# Minibinder edits against a YecA family protein from Simiduia

Target sequence: MSQSKPALPAFDDFADLLLQAKSLASPTDLQGVVCGRLSAGAALEQSAWHALAKQLMDVESLDPLLAQALDDLLAATVEELQGDGFSLDLLLPSDHISLDMRVESLAGWCSSFLHGFGTAGLKGDAKFSAEAAEALRDIASLAQVEADDSSTEQEAEANYVEVVEYLRMAVLTLYLEFSHKAKLH

Starting binder sequence: MITQAEALRRFSRQRIKYIVYRLLERILEAEDTPELRRRIRRALERLKRVFPDLYDFFSELERRFLGR

A model of the two together, with the target as the first chain:
């Protein structure tokens, strides 16, 4: 049943498809919502994902290329989280985009993650470990992050790398807390 | 609103060490394969580059969890 490994859509190609569909949604925010849903332990079938994505993108229908990009996004994100998660590739603008815009996108990713997590159907009495509660608070803090105005460009770039790495770990902490990952005998 | 520097100050080095330690425990207890161990080794090498002040700590984790 295995096929070649799914790959995240290229950011710019996906963004172009969204613009052609007259959507203001970003690839970054769409992946954030997916990660939030999965980290809360929710399954996300193709039809439910297409319905959610249309709502997020504010469109009535999906052309075939956009639908394929959405499917690739979901499949690649699931594969990376089910593996080790340390190499979860966040769908952020590439390095040729200004740092201010990359940091804004990172904050948007975190905000979208919280939306996906909060709407996944986790019961209100769900028990959070101290580590998971802390990870969620950290992601909430990062949803409000801005680029440093007073840092050198080199320092600000290094800070971005550290923040992204920490975010990856916070996401994985939540995923491991709530995902069903049974160890067989 | 916070800056990246302010966020990083809240992410203490002790918290980073704790999160990575807990992630390794959970990942290897749930699924422990040679391929997973290789991926974790690569991740620890990345972490040493991103947080060079924690190099000795991540090296200790590599020895403890991966037997190196």
């Amino acid at each position: 049943m295995s096929q070649s490994k799914p790959a995240l859509p290229a950011f710019d190609d996906f963004a172009d498809l969204l613009l052609q569909a007259k959507s203001l949604a970003s690839p970054t925010d769409l992946q954030g919502v997916v990660c939030g849903r999965l980290s809360a332990g929710a399954a996300l079938e193709q039809s439910a994902w297409h319905a959610l994505a249309k709502q997020l993108m504010d469109v009535e229908s999906l052309d075939p290329l956009l639908a394929q990009a959405l499917d690739d996004l979901l499949a690649a994100t699931v594969e990376e989280l089910q593996g080790d998660g340390f190499s979860l590739d966040l769908l952020l603008p590439s390095d040729h985009i200004s740092l201010d815009m990359r940091v804004e996108s990172l904050a948007g990713w975190c905000s979208s993650f919280l939306h996906g997590f909060g709407t996944a159907g986790l019961k209100g009495d769900a028990k959070f470990s101290a580590e998971a509660a802390e990870a969620l608070r950290d992601i909430a803090s990062l949803a409000q992050v801005e680029a440093d105005d007073s840092s050198t460009e080199q320092e600000a770039e290094a800070n971005y790398v550290e923040v992204v790495e920490y975010l990856r770990m916070a996401v994985l902490t939540l995923y491991l807390e709530f995902s069903h990952k049974a160890k067989l005998h | 609103m916070i800056t990246q520097a302010e966020a990083l100050r809240r992410f203490s080095r002790q918290r980073i060490k704790y999160i990575v330690y807990r992630l390794l425990e959970r990942i290897l207890e749930a699924e422990d394969t040679p391929e997973l161990r290789r991926r974790i080794r690569r991740a620890l090498e990345r972490l040493k580059r991103v947080f060079p002040d924690l190099y000795d700590f991540f090296s200790e984790l590599e020895r403890r969890f991966l037997g190196r």

All structures and outcomes below were predicted by computer, and none has been confirmed by experiment.

Trial 1. F51I, in the loop after the binder's second helix, came out far behind the starting design in the prediction. F51 had rested against target E162 and E165, whereas isoleucine reached only E162. Binder I2 also lost its hold on target S141, Q144 and V145. The broad aromatic ring probably covered the glutamate side chains in a way that isoleucine could not.

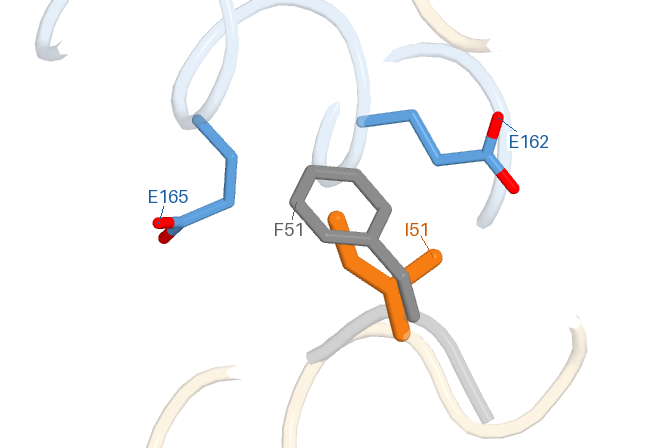
F51I beside target E162 and E165, with the old binder laid onto the new pose, the old side chain in gray, the new one in orange and target residues in blue. These views use one predicted model apiece and draw its polar contacts as dashes; only those that persist from model to model count as bonds in the text.

Trial 2. S12L, in the binder's first helix, came out ahead of the starting design. Serine had made no steady contact, while leucine settled against target V163 and Y166, plausibly burying a hydrophobic patch. The pose shifted too: binder L8 met target L142, and binder R9 gained a hydrogen bond to target N159 and a salt bridge to E162, as the binder's N-terminus lost some contacts. S12L was carried forward in the running best.

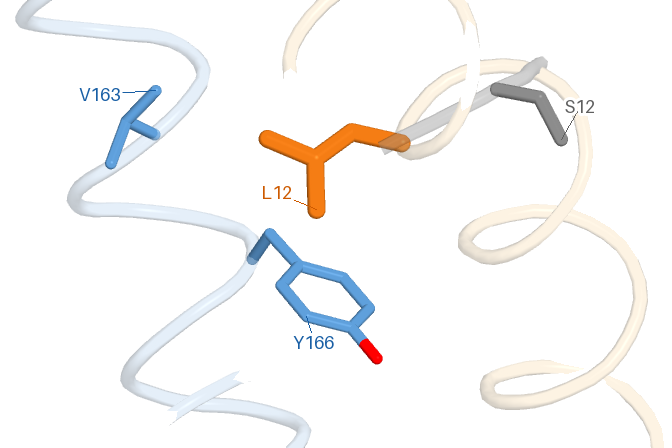
S12L with target V163 and Y166, the old binder laid onto the new pose.

Trial 3. With F51D in the loop, the prediction fell far behind the running best. Aspartate kept none of the ring's contact with target E162 and E165, and neighbouring binder V50 came away from target V161. A short, negatively charged side chain was likely a poor match for this acidic surface, offering little to pack with and inviting repulsion.

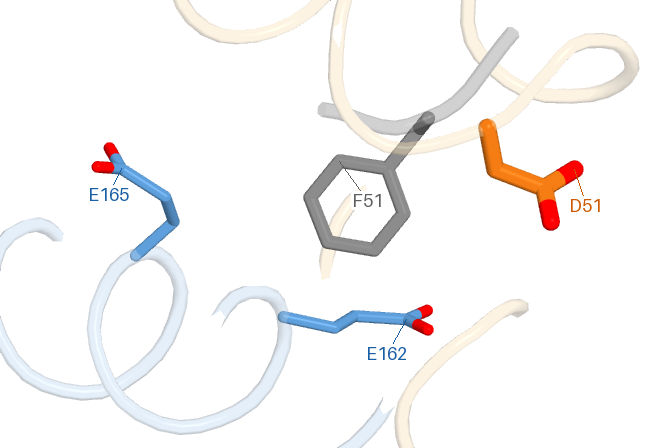
F51D with target E162 and E165.

Trial 4. R22E, in the first helix, finished about level with the running best. The edit turned a salt bridge with target E131 into a close pairing of like charges, although the side chains still touched. Binder R9 also lost its salt bridge to target E162. These changes would ordinarily be unfavorable, so the contacts did not explain the even result.

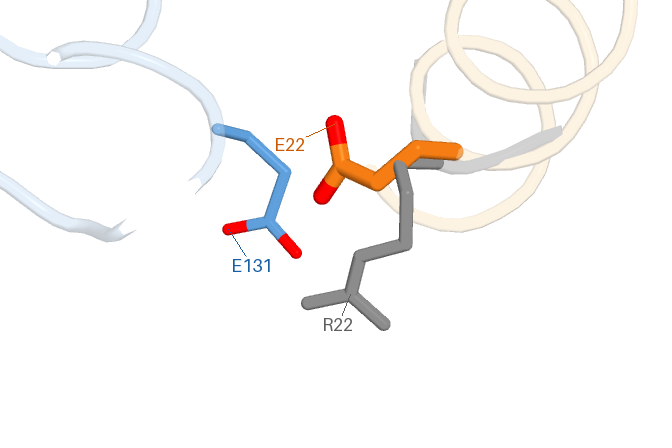
R22E next to target E131.

Trial 5. E6G, near the start of the first helix, left the prediction essentially unchanged. The glutamate had hydrogen-bonded to target S150 and S151 while lying close to the like charge of target D148. Glycine made no steady contact. The lost bonds and the relieved repulsion may have cancelled, or the position may simply have contributed little.

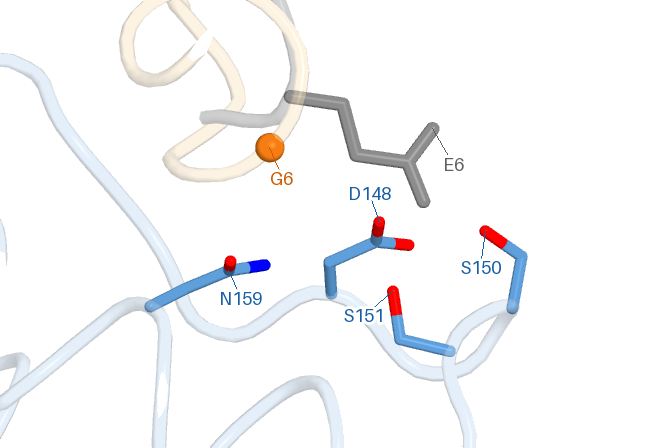
E6G with target D148, S150, S151 and N159.

Trial 6. L12Y put the design behind the running best. Tyrosine lay against target V163 and Y166 as leucine had, but elsewhere on the first helix binder L8 parted from target L142 and binder I19 from target T173. The larger, more polar ring may have kept the helix from seating as closely.

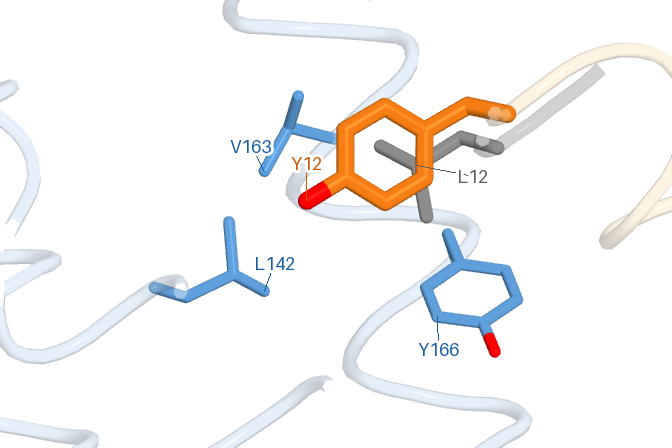
L12Y among target L142, V163 and Y166.

Trial 7. L23Y, further along the first helix, came out roughly even with the running best. Leucine had touched target M169, L172 and T173; tyrosine kept M169 and L172 and exchanged T173 for F86 and L176. Binder L8 lost contact with target L142, and binder R15 lost packing with target E134 and a hydrogen bond to Y166. The site appeared to have room for a ring without rewarding it.

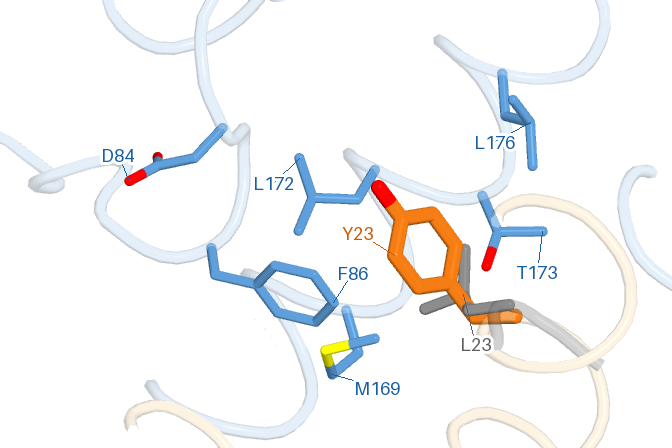
L23Y with target F86, M169, L172, T173 and L176.

Trial 8. V50F, at the end of the second helix, came out behind in the prediction. Valine had fitted against target V161, E162 and E165, but phenylalanine missed E162. Nearby binder L47 lost target E165, and binder L8 and R15 each gave up contact as well. The added bulk probably disturbed a close approach that suited the compact valine.

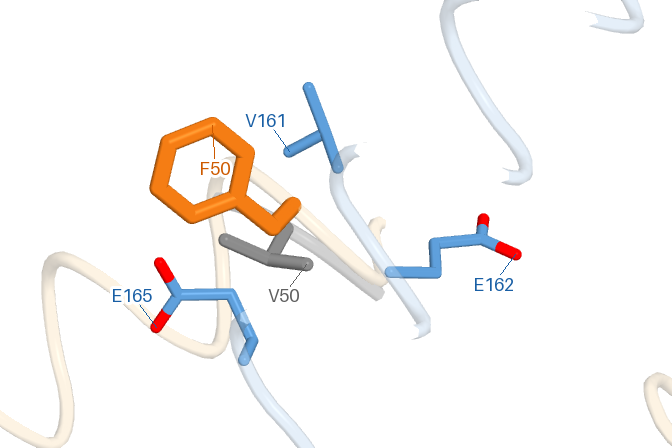
V50F beside target V161, E162 and E165.

Trial 9. The first-helix edit L8D made no appreciable difference to the prediction. Leucine had leaned on target S141 and L142, while aspartate found no steady partner. Binder L12 moved its contact from target V163 to E162, and binder R9 lost its hydrogen bond to target N159. The hydrophobic contact at binder position 8 seemed dispensable.

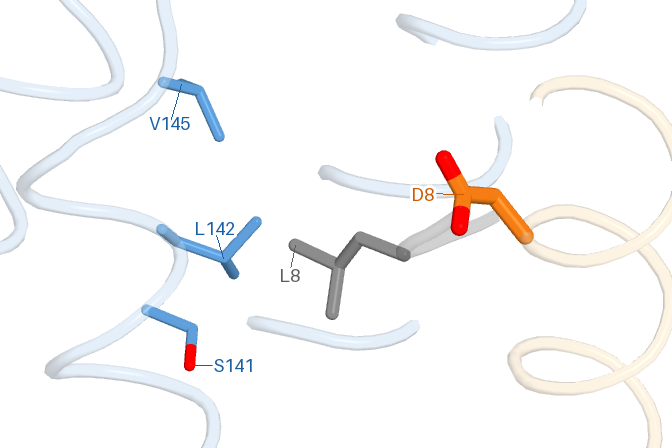
L8D with target S141, L142 and V145.

Trial 10. I19L, in the first helix, kept pace with the running best. Leucine retained target Y166, A170 and T173 but no longer reached M169. Binder R15 gained packing against target D138 and lost its hydrogen bond to Y166. A hydrophobic side chain of the same size apparently served equally well despite its different branching.

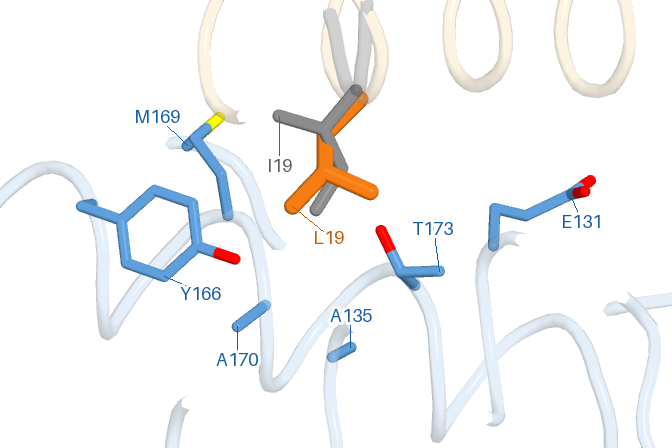
I19L among target Y166, M169, A170 and T173.

Trial 11. E6D came out neither ahead nor behind. The shorter acid made no steady contact, giving up the hydrogen bonds to target S150 and S151 along with the close approach to D148. Together with the glycine result, this suggested that binder E6 added little on balance.

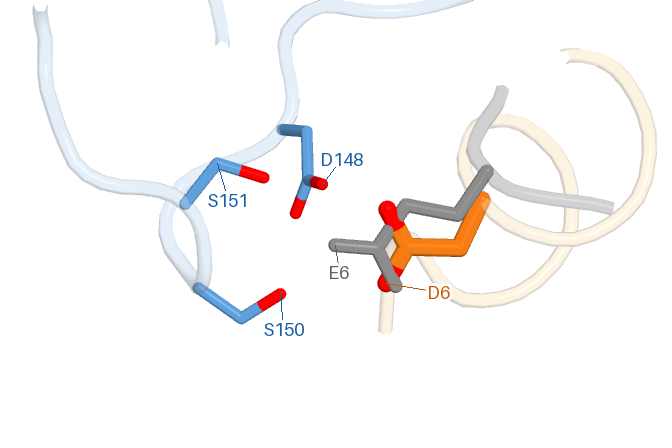
E6D near target D148, S150 and S151.

Trial 12. I40N, in the second helix, landed far behind the running best. Isoleucine had only grazed target F86, and the edited binder could not be placed on the target with confidence, so there were no reliable new contacts to interpret. So light a contact hardly explained the loss. One possibility was that I40 helped hold the binder's helices together, a job for which polar asparagine is poorly suited.

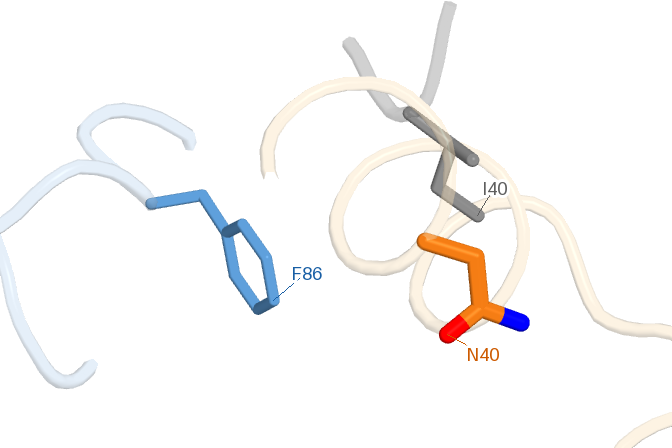
I40N with target F86.

Trial 13. The prediction for L12M trailed the running best. Methionine kept the contact with target Y166 but lost V163. Hydrogen bonds from binder R9 to target N159 and from binder R15 to target Y166 also disappeared, although R15 gained packing against target D138. With tyrosine also behind, the patch seemed to favor leucine's branched shape over hydrophobic bulk in general.

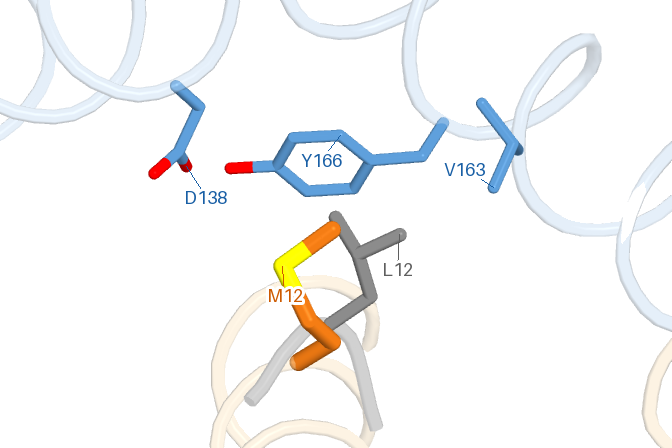
L12M with target D138, V163 and Y166.

Trial 14. R46V, in the second helix, ended about level with the running best. Arginine had lain along target E165 and formed a salt bridge with it, but had also sat near the positive charge of target R168. Valine only brushed E165. Removing an attraction and a repulsion together may have left little net change.

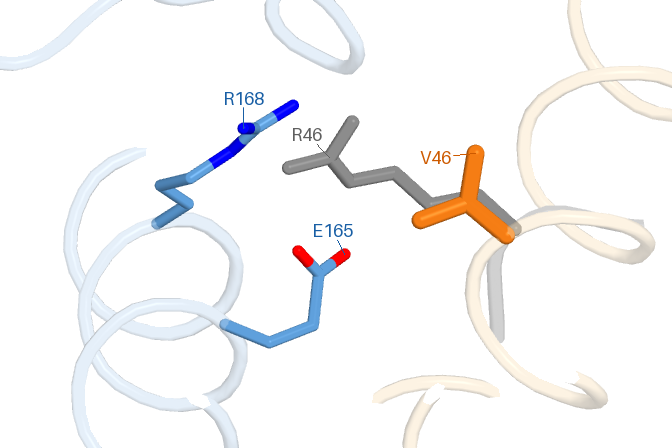
R46V beside target E165 and R168.

Trial 15. R39H, in the second helix, moved the design ahead in the prediction. Histidine preserved the contact with target D84 without arginine's close approach to the positive target K5. Binder F11 gained contact with target D138 and binder L24 with target F86, while binder R15 lost its hydrogen bond to target Y166. Since histidine is mostly uncharged at neutral pH, relief of repulsion was a plausible cause. R39H joined S12L in the running best.

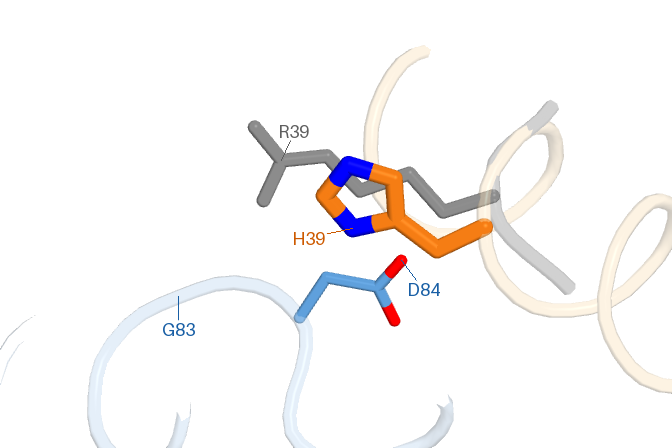
R39H with target G83 and D84.

Trial 16. L23N came out on a par with the new running best. Where leucine had packed against target M169, L172 and T173, asparagine hydrogen-bonded to the M169 backbone and to T173, and touched F86, L172 and L176. Binder Y18, R26 and I27 picked up contacts with target E131, L176 and D84, respectively. Finding partners for its amide probably let a polar residue stand in for a hydrophobic one.

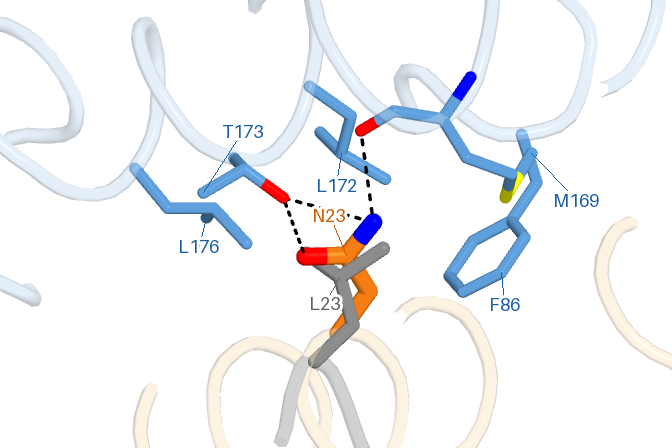
L23N among target F86, M169, L172, T173 and L176.

Trial 17. The loop edit F51L dropped the design far behind the running best. Leucine still touched target E162 and E165, but the pose shifted and brought binder D53 near the like charge of E162. Binder F11 lost target D138, binder L23 lost target T173, and binder R26 lost its salt bridge to target E131, though binder Y18 gained a hydrogen bond there. The phenylalanine ring may have helped set the position of the whole binder.

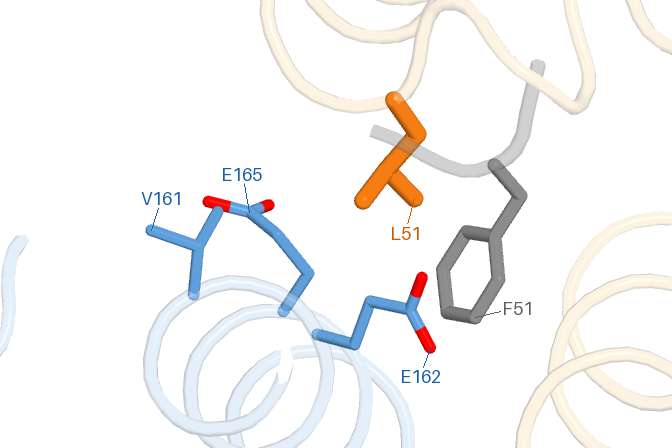
F51L with target V161, E162 and E165.

Trial 18. R46Y, in the second helix, came out far behind in the prediction. Tyrosine touched and hydrogen-bonded to target E165, but lacked arginine's salt bridge to it and hydrogen bond to the target F86 backbone. Binder I16, I19 and I40 lost target Y166, T173 and F86, respectively, while binder L36 and H39 added contacts with target D84. Because valine had been tolerated without the salt bridge, albeit before R39H, the rigid ring's bulk was a likelier cause than the lost charge.

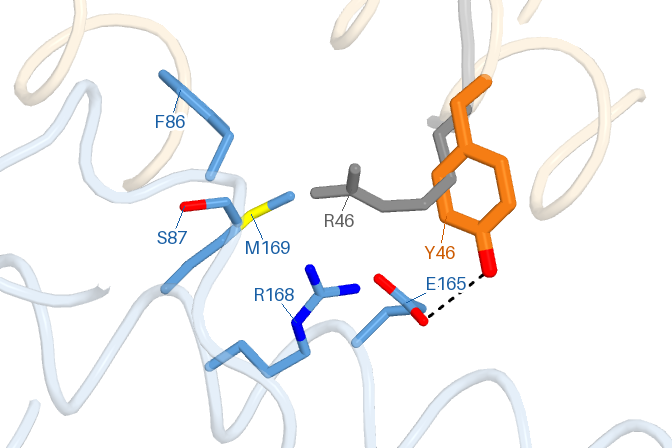
R46Y with target F86, S87, E165, R168 and M169.

The best design overall carried S12L and R39H. It came out far ahead of the starting design, and its interface was predicted with confidence.

Final binder sequence: MITQAEALRRFLRQRIKYIVYRLLERILEAEDTPELRRHIRRALERLKRVFPDLYDFFSELERRFLGR

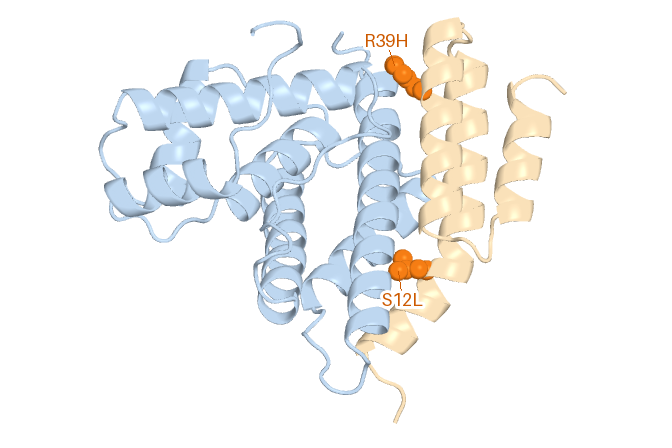
The whole final complex, with the target in pale blue, the binder in pale orange and the side chains changed by S12L and R39H as orange spheres.

The predictions favored a binder that covered the target's hydrophobic surface with closely fitting side chains. On the first helix, binder L12, I16, I19, V20 and L23 lay along the target helix bearing V163, Y166, M169 and T173, while binder L24, I27, I40 and A43 gathered around target F86. Binder arginines at 9, 13, 15, 22, 26, 42 and 46 paired with the surrounding target acids, although those at 22 and 46 could each be replaced without a clear cost.

For predicted binding, the clearest preferences on the binder were leucine at 12 against target V163 and Y166, phenylalanine at 51 across target E162 and E165, and histidine over arginine at 39, beside target D84. Compact valine at binder position 50 and hydrophobic isoleucine at 40 were also favored, though each was compared with only one alternative. Binder positions 6, 8, 19, 22 and 23 tolerated the edits tried without gaining from them. The predictions favored avoiding aliphatic or acidic replacements at 51, aromatic rings at 12, 46 and 50, serine or methionine at 12, and a polar side chain such as asparagine at 40.